Side-chain choices for an antibody Fv against a bacterial HTH dtxR-type domain-containing protein

The Fv covers a patch of helices and connecting loops on its target, a bacterial HTH dtxR-type domain-containing protein. Lysines and glutamates sit beside nonpolar side chains on this surface. Nothing here comes from a binding measurement, and every structure and outcome is a prediction.

Target sequence: MVKVKQTTILIYLLAIQKLSQKKVNIKNNELATILNVTPSSVSEMLNKLIAEGFVSSEQIKLTSKGNKFIAEFKKRII

Starting Fv: VH: QVQLVQSGAEVKKPGSSVKVSCKASGGTFSKNIDHWVRQAPGQGLEWIGRIFISNGNTNYNQKFKGRATITADKSTSTAYMELSSLRSEDTAVYYCARDVSSGGGAFAYWGQGTLVTVSS VL: QIQLTQSPSSLSASVGDRVTITCSASSSVIYLYWYQQKPGKAPKAWIYYTDDLASGVPSRFSGSGSGTDYTLTISSLQPEDFATYYCQQISSTSVTFGGGTKVEIK

The predicted pose of the binder on its target:
């Protein structure tokens, strides 16, 4: 199936959010390391996240949609 | 303040092809996602496909796969949609629209539309 | 691909009425978008991410929903609100529009 599970989306967006607190230019290999996956797996997932609008097409950075998704998910963990 | 200017109206015969252009001015072209949407007279919006301008990857509505080709030229800030094997049902206004890099999937900018008329 | 079904396809309402438009998805989506289109014009982005109004959109508009069921509501219809409204979803492989809802006076 081509659809990305919401839990997988969340894991990637949280990793990007965490790395963004430390630096502006997040690299594929940094994300691969924190997620414990291959760089090719990160590239494939980032392409899907960009296509769905969660991640910027310019750089590895959350869009406002990505930030909203994280914020709303955190509200559900009461 | 992005402006999208499309090529002019076209009249085509069945079986021919049409190529509509969309030139962007203002903003950043090379990082955006260009979408193509059509609207037949009195009908709704129908997505044709998109191009990720940064890497040239495309996705198409399955209905148009094999007939639609979307391309971009970064040097002229212009995207193109070509539709082949035209039929009368392809008569519509064709729009380009932009999903900017931080827009999260919303089509924030639209071209003025290009009327393509297919008649025998 | 995800299909979006809008209801109603058209409606007539008086200035001041509360208007509700629905959009049902064939499978769950995360966020929904709404567009306003007036005759002879390109659509305009109206509501982002289910419930965030685009810049310049009056506060009488609101969006809500989750999963498969989404709504656009106009709390007090104004003359400038007569238009066709489209819902839209975006996925990793495709984009889908609803069939539209035409809002008319009276």
């Amino acid at each position: 199936m081509v659809k990305v599970k919401q839990t997988t989306i969340l894991i990637y967006l949280l990793a990007i959010q965490k790395l963004s607190q430390k630096k502006v230019n997040i690299k594929n290999n940094e994300l691969a390391t924190i997620l414990n996956v291959t760089p090719s797996s990160v590239s494939e997932m980032l392409n899907k996240l960009i296509a769905e609008g969660f991640v910027s097409s310019e750089q590895i950075k959350l869009t406002s949609k990505g930030n909203k998704f994280i914020a709303e998910f955190k509200k559900r963990i009461i | 303040q992005v402006q999208l200017v499309q090529s002019g109206a076209e009249v085509k015969k069945p079986g021919s092809s049409v190529k509509v252009s969309c030139k962007a001015s203002g903003g950043t072209f090379s990082k955006n996602i260009d979408h193509w949407v059509r609207q037949a007279p009195g009908q709704g919006l129908e997505w044709i496909g998109r191009i990720f301008i940064s890497n040239g990857n495309t996705n198409y509505n399955q209905k148009f796969k094999g007939r639609a080709t979307i391309t971009a030229d970064k040097s002229t800030s212009t995207a193109y949609m070509e539709l082949s094997s035209l039929r009368s049902e392809d008569t519509a206004v064709y729009y380009c629209a932009r999903d900017v890099s931080s827009g999260g999937g919303a089509f924030a900018y639209w071209g003025q539309g290009t009327l393509v008329t297919v008649s025998s | 691909q995800i299909q979006l079904t809008q209801s109603p396809s058209s409606l007539s309402a008086s200035v001041g009425d509360r208007v509700t438009i629905t959009c049902s998805a064939s499978s769950s989506v995360i966020y929904l978008y709404w567009y306003q289109q007036k005759p002879g014009k390109a659509p305009k982005a109206w509501i982002y991410y289910t419930d965030d109004l685009a810049s310049g959109v009056p506060s009488r508009f609101s969006g809500s929903g989750s999963g498969t069921d989404y709504t656009l509501t106009i709390s007090s219809l104004q003359p400038e609100d007569f238009a066709t409204y489209y819902c839209q979803q975006i996925s990793s492989t495709s984009v889908t529009f609803g069939g539209g809802t035409k809002v008319e006076i009276k």

Numbering is sequential along each chain. Antibody residues are marked heavy or light, and residues with no chain label belong to the target. At the start, light CDR1 and CDR2 meet the helix carrying S64, K65, K68 and E72, heavy CDR2 covers I50 and A51, and light CDR3 lies against K48 and E52.

1. The first round combines heavy K to Q at position 31, heavy G to E at position 104 and light D to T at position 52. The lysine contacts S57 and E58, the glycine grazes E52, G53, T63 and K65, and the aspartate forms a salt bridge with K68. The calculation strongly disfavors the set. No reliable pose emerges, so the lost charge pair and crowding by glutamate are only possible causes.

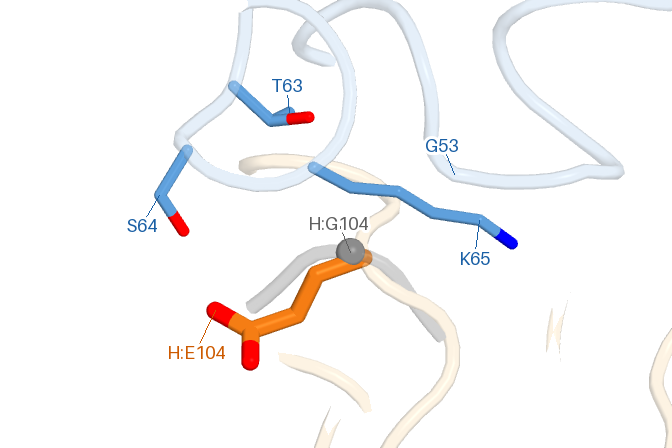
Heavy G to E at position 104, overlaid on the lead's pose near G53, T63, S64 and K65, with the old residue gray, the new one orange and target residues blue. Each close-up shows one of several predicted models, with close polar atoms joined by dashes; only those that persist from model to model count as bonds in the text.

2. Heavy G to I at position 105 comes with light I to K at position 90. The glycine brushes G53, and the isoleucine lightly touches A51, E52 and K65. The pair is expected to reduce affinity sharply, and its binding mode is unresolved. Added bulk may distort heavy CDR3, or the lysine may repel K65.

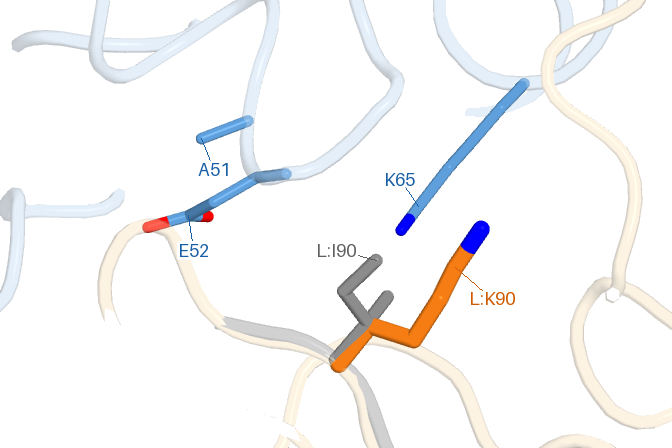
Light I to K at position 90, overlaid on the lead's pose beside A51, E52 and K65.

3. The light chain takes Y to W at position 49 and T to S at position 93. The tyrosine lies along S64, K65 and K68 and hydrogen-bonds to S64, while the threonine has no consistent partner. These mutations are predicted to destabilize the complex severely, leaving no trustworthy pose. Tryptophan is larger and lacks the hydroxyl, so it may fit this helix poorly.

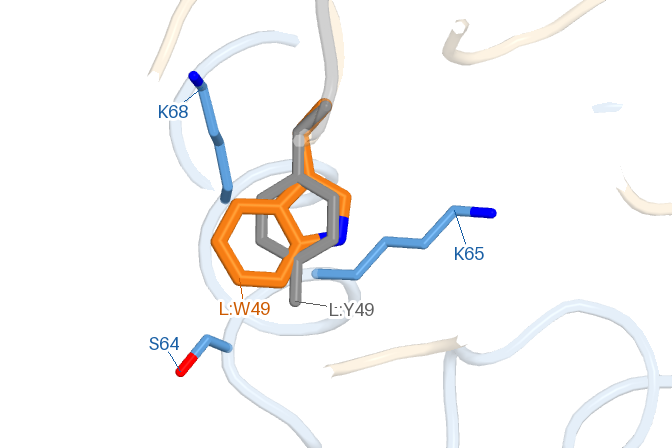
Light Y to W at position 49, with S64, K65 and K68.

4. Next come heavy G to A at position 105, which skims G53, and light D to T at position 52, which pairs with K68. The variant is heavily disfavored by the calculation and cannot be placed reliably. Sharing the light mutation with round 1 casts suspicion on the lost salt bridge, but neither round isolates it.

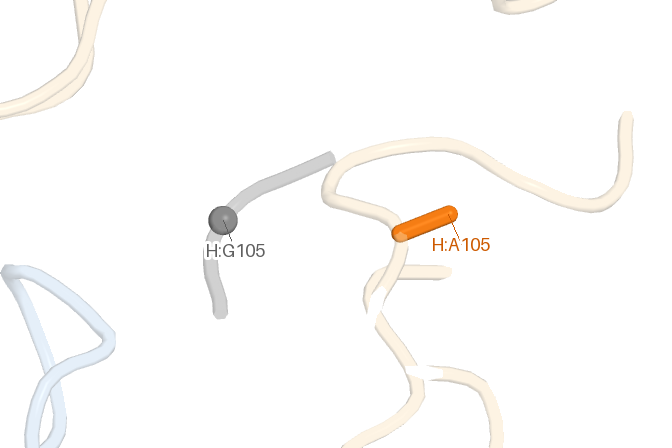
Heavy G to A at position 105, overlaid on the lead's pose.

5. Heavy F to Y at position 52 is paired with light I to V at position 90. The phenylalanine rests on I50 and A51, and the isoleucine just reaches A51, E52 and K65. The combination is expected to reduce affinity greatly. Without a dependable pose the cause is unclear, though a hydroxyl could be costly to bury against nonpolar side chains.

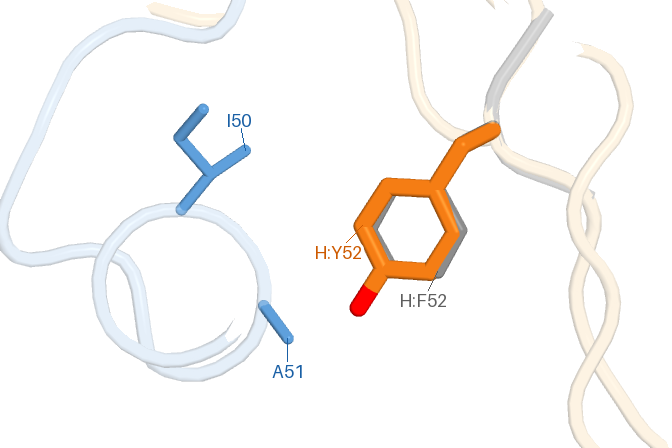
Heavy F to Y at position 52, overlaid on the lead's pose at I50 and A51.

6. This round makes heavy G to D at position 104, light Y to T at position 31 and light T to S at position 93. Only the tyrosine has substantial contacts, spanning K65, K68, F69 and E72 and hydrogen-bonding to E72 and the F69 backbone. Marked destabilization of the complex is predicted, with no clear pose. Threonine is probably too short to replace that ring, although the other mutations may contribute.

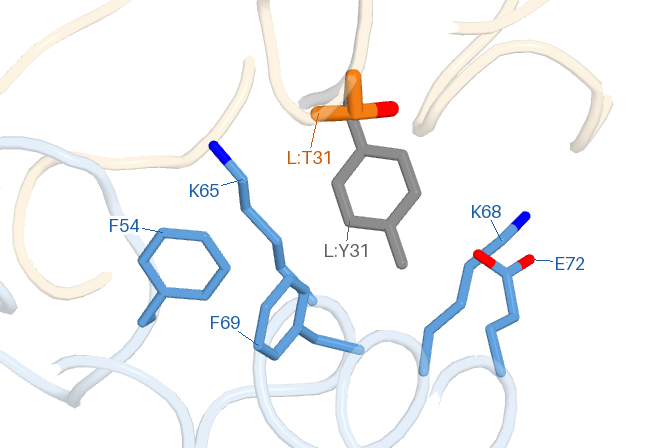
Light Y to T at position 31, overlaid on the lead's pose among F54, K65, K68, F69 and E72.

7. Light D to S at position 51 accompanies light S to R at position 92. The aspartate pairs with K68 but sits near the like-charged E72, and light S92 lies against K48 and E52. The calculation disfavors this variant by a wide margin, and its contacts are uncertain. Any relief of repulsion may be outweighed by losing the salt bridge or putting arginine beside K48.

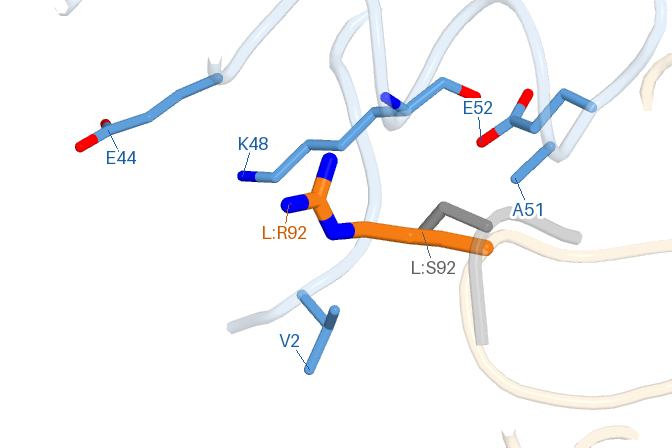
Light S to R at position 92, overlaid on the lead's pose near V2, E44, K48, A51 and E52.

8. The heavy chain takes N to I at position 32, D to I at position 34 and V to R at position 100. None of the old residues touches the target consistently. The trio is expected to enhance affinity and becomes the current lead. Heavy I32 now grazes S57 and heavy R100 grazes S64, while heavy I34 has no stable contact and heavy S101 loses its packing against E58. These contacts do not explain the gain, which might come from better-supported loops.

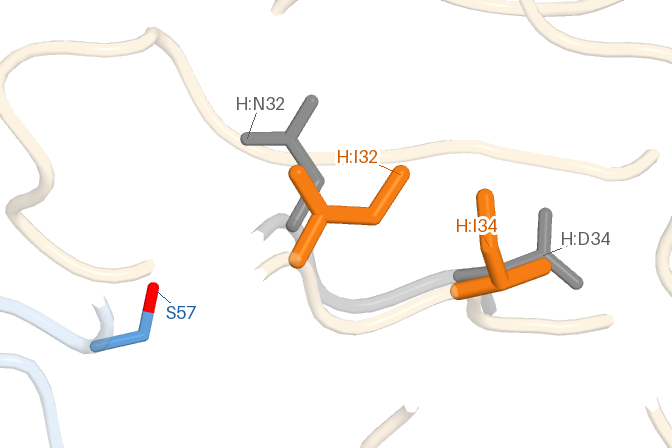
Heavy N to I at position 32 and D to I at position 34, with S57.

9. Heavy G to Y at position 103 joins light Y to R at position 33 and light S to D at position 92. The glycine brushes T63, light Y33 hydrogen-bonds to K65, and the serine contacts K48 and E52. Relative to the new lead, this set is predicted to destabilize the complex greatly. No pose is convincing, but arginine near K65 and aspartate near E52 could both introduce repulsion.

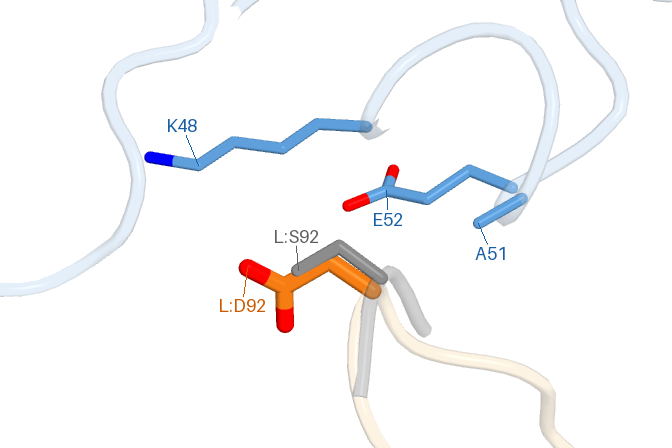
Light S to D at position 92, overlaid on the lead's pose beside K48, A51 and E52.

10. The mutations are heavy F to I at position 52 and light S to D at position 91. In the current lead, the phenylalanine rests on A51 and the serine skims A51 and E52. The calculation favors the pair, and both are carried forward. Heavy I52 packs against I50, and light D91 against K3. Heavy I33 also reaches I50, while N47 gains a hydrogen bond from heavy N55 and packing from heavy N57. In exchange, heavy K31 and heavy R50 lose hydrogen bonds to the E58 and A51 backbones, and light Y31 stops packing against F69. Removing the ring may let heavy CDR2 settle differently, and aspartate may suit the positive K3, but the credit cannot be divided.

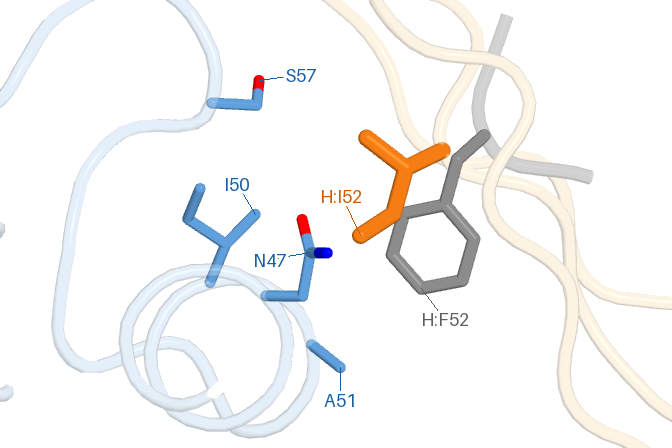
Heavy F to I at position 52, with N47, I50, A51 and S57.

11. This round tests heavy K to D at position 31, heavy G to Y at position 105 and light S to F at position 28. The lysine contacts S57 and forms a salt bridge with E58, the glycine grazes E52 and K65, and the serine's backbone bonds to K3. The set is expected to reduce affinity steeply and yields no reliable geometry. Charge reversal beside E58 is a plausible cause, as is crowding by either new ring.

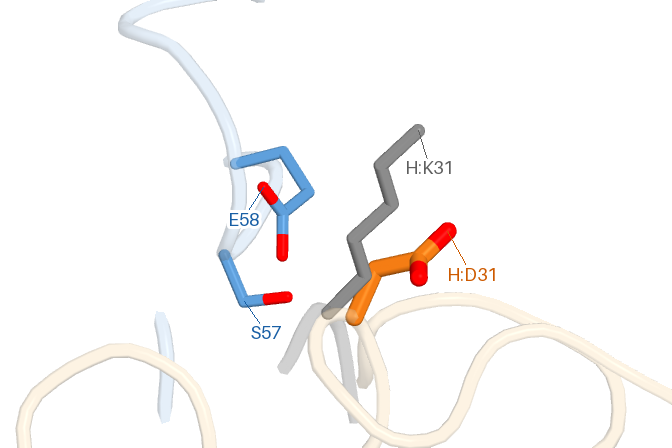
Heavy K to D at position 31, with S57 and E58.

12. Light S to D at position 28 changes a residue whose backbone hydrogen-bonds to K3. Predicted affinity is essentially unchanged, so the current lead keeps serine. Aspartate makes the same bond, probably because a main-chain contact depends little on which small side chain is attached.

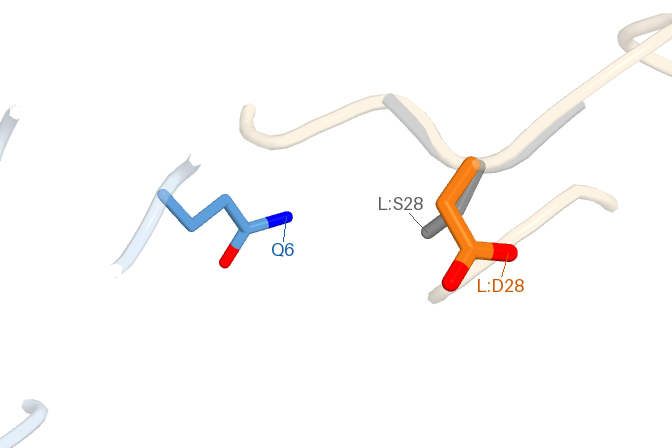
Light S to D at position 28, with Q6.

13. The light chain takes Y to W at position 31, S to V at position 92 and T to I at position 93. The tyrosine contacts K65, K68 and E72, the serine touches K48 and hydrogen-bonds with V4 and E52, and the threonine covers M1, V2 and K3. The result is strongly disfavored by the calculation, with no credible pose. Removing the hydroxyls that likely bond to E72 and the V4 backbone could be responsible.

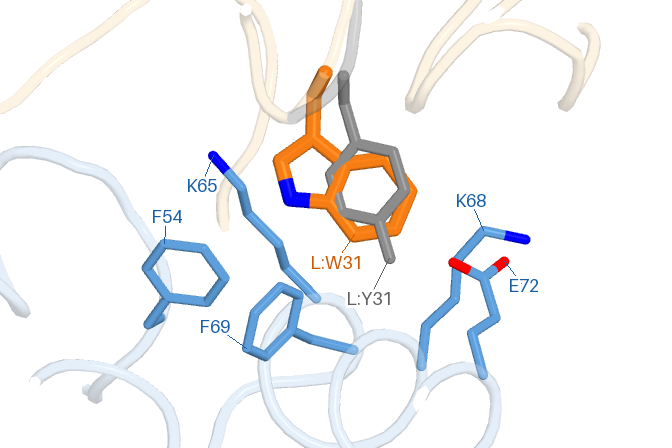
Light Y to W at position 31, overlaid on the lead's pose among F54, K65, K68, F69 and E72.

14. Heavy G to E at position 105 comes with light S to E at position 92. The glycine sits at the edge of E52 and K65, and the serine lies among V4, K48 and E52. The pair is predicted to destabilize the complex drastically. New contacts cannot be assigned, but both glutamates would bring bulk and like charge toward E52.

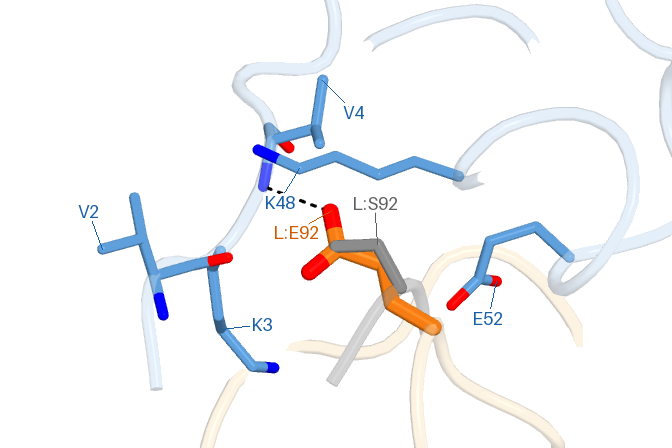
Light S to E at position 92, with V2, K3, V4, K48 and E52.

15. Light T to V at position 93 alters a residue lying against M1, V2 and K3. This mutation is predicted to stabilize the complex and joins the current lead. Valine keeps the packing against V2 and K3. It swaps a hydroxyl for a methyl at nearly the same size, which probably suits V2 and the hydrocarbon stem of K3. Serine and isoleucine appear here only alongside other mutations, so their own effects are unknown.

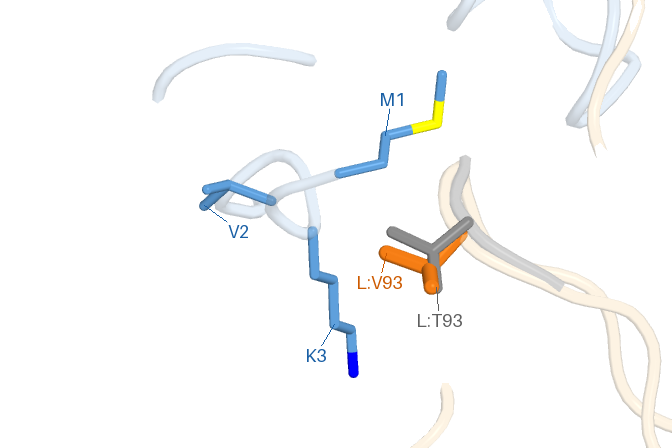
Light T to V at position 93, with M1, V2 and K3.

16. Light Y to S at position 49 is combined with light V to W at position 93. The tyrosine bonds to S64 and lies across K65 and K68, while the valine contacts V2 and K3. The pair is expected to reduce affinity and is not kept. Light S49 holds only K68, light W93 shifts to M1, light S92 loses V4, and heavy I52 loses N47. These losses apparently outweigh gains that include a salt bridge from light D51 to K68.

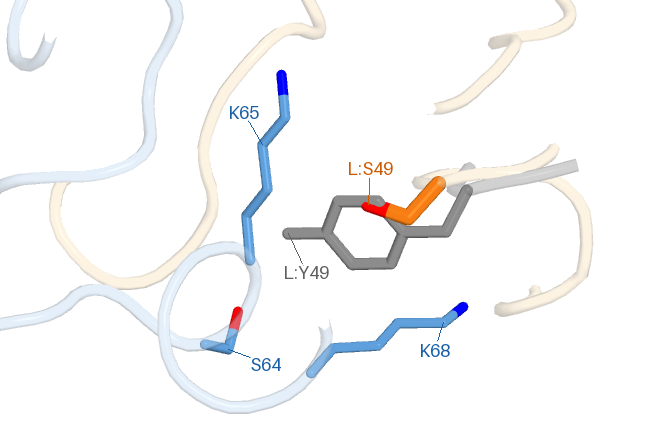
Light Y to S at position 49, with S64, K65 and K68.

The best design overall is the lead from round 15, which the calculation strongly favors over the start. It carries heavy I32, I34, I52 and R100 with light D91 and V93, and its interface is modelled with moderate confidence.

Final Fv: VH: QVQLVQSGAEVKKPGSSVKVSCKASGGTFSKIIIHWVRQAPGQGLEWIGRIIISNGNTNYNQKFKGRATITADKSTSTAYMELSSLRSEDTAVYYCARDRSSGGGAFAYWGQGTLVTVSS VL: QIQLTQSPSSLSASVGDRVTITCSASSSVIYLYWYQQKPGKAPKAWIYYTDDLASGVPSRFSGSGSGTDYTLTISSLQPEDFATYYCQQIDSVSVTFGGGTKVEIK

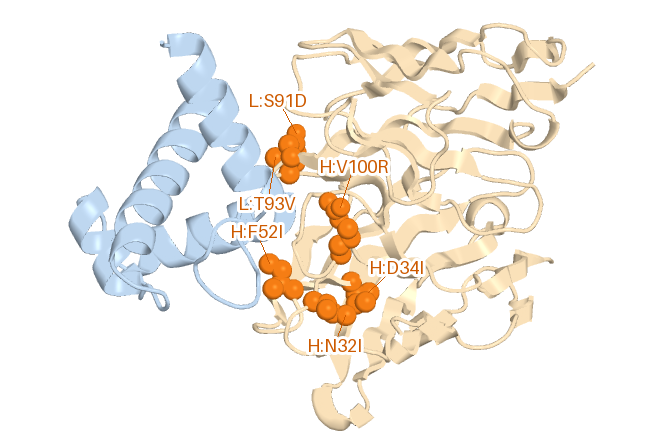
The final complex, with the target pale blue, the Fv pale orange and side chains that differ from the start as orange spheres.

For this target, the predictions favor tyrosines at light 31, 33 and 49, which supply hydrogen bonds and packing along the helix from S64 to E72, with nonpolar light I30 against F54 and F69. At the target's N-terminus, they favor a light CDR3 with acidic D91, small polar S92 and compact nonpolar V93. Of the retained mutations, only that valine is tested alone. On the heavy side, the favored arrangement puts aliphatic residues at 33 and 52 against I50, asparagines at 55 and 57 against N47, and lysine at 31 beside E58.

The calculation disfavors variants that replace those light tyrosines, enlarge light S92 or add side chains to the glycines at heavy 103 to 105. Placing like charge beside E52, E58 or K65 also looks risky. All of these cautions come from combined mutations, so they are patterns to avoid rather than established effects of single residues.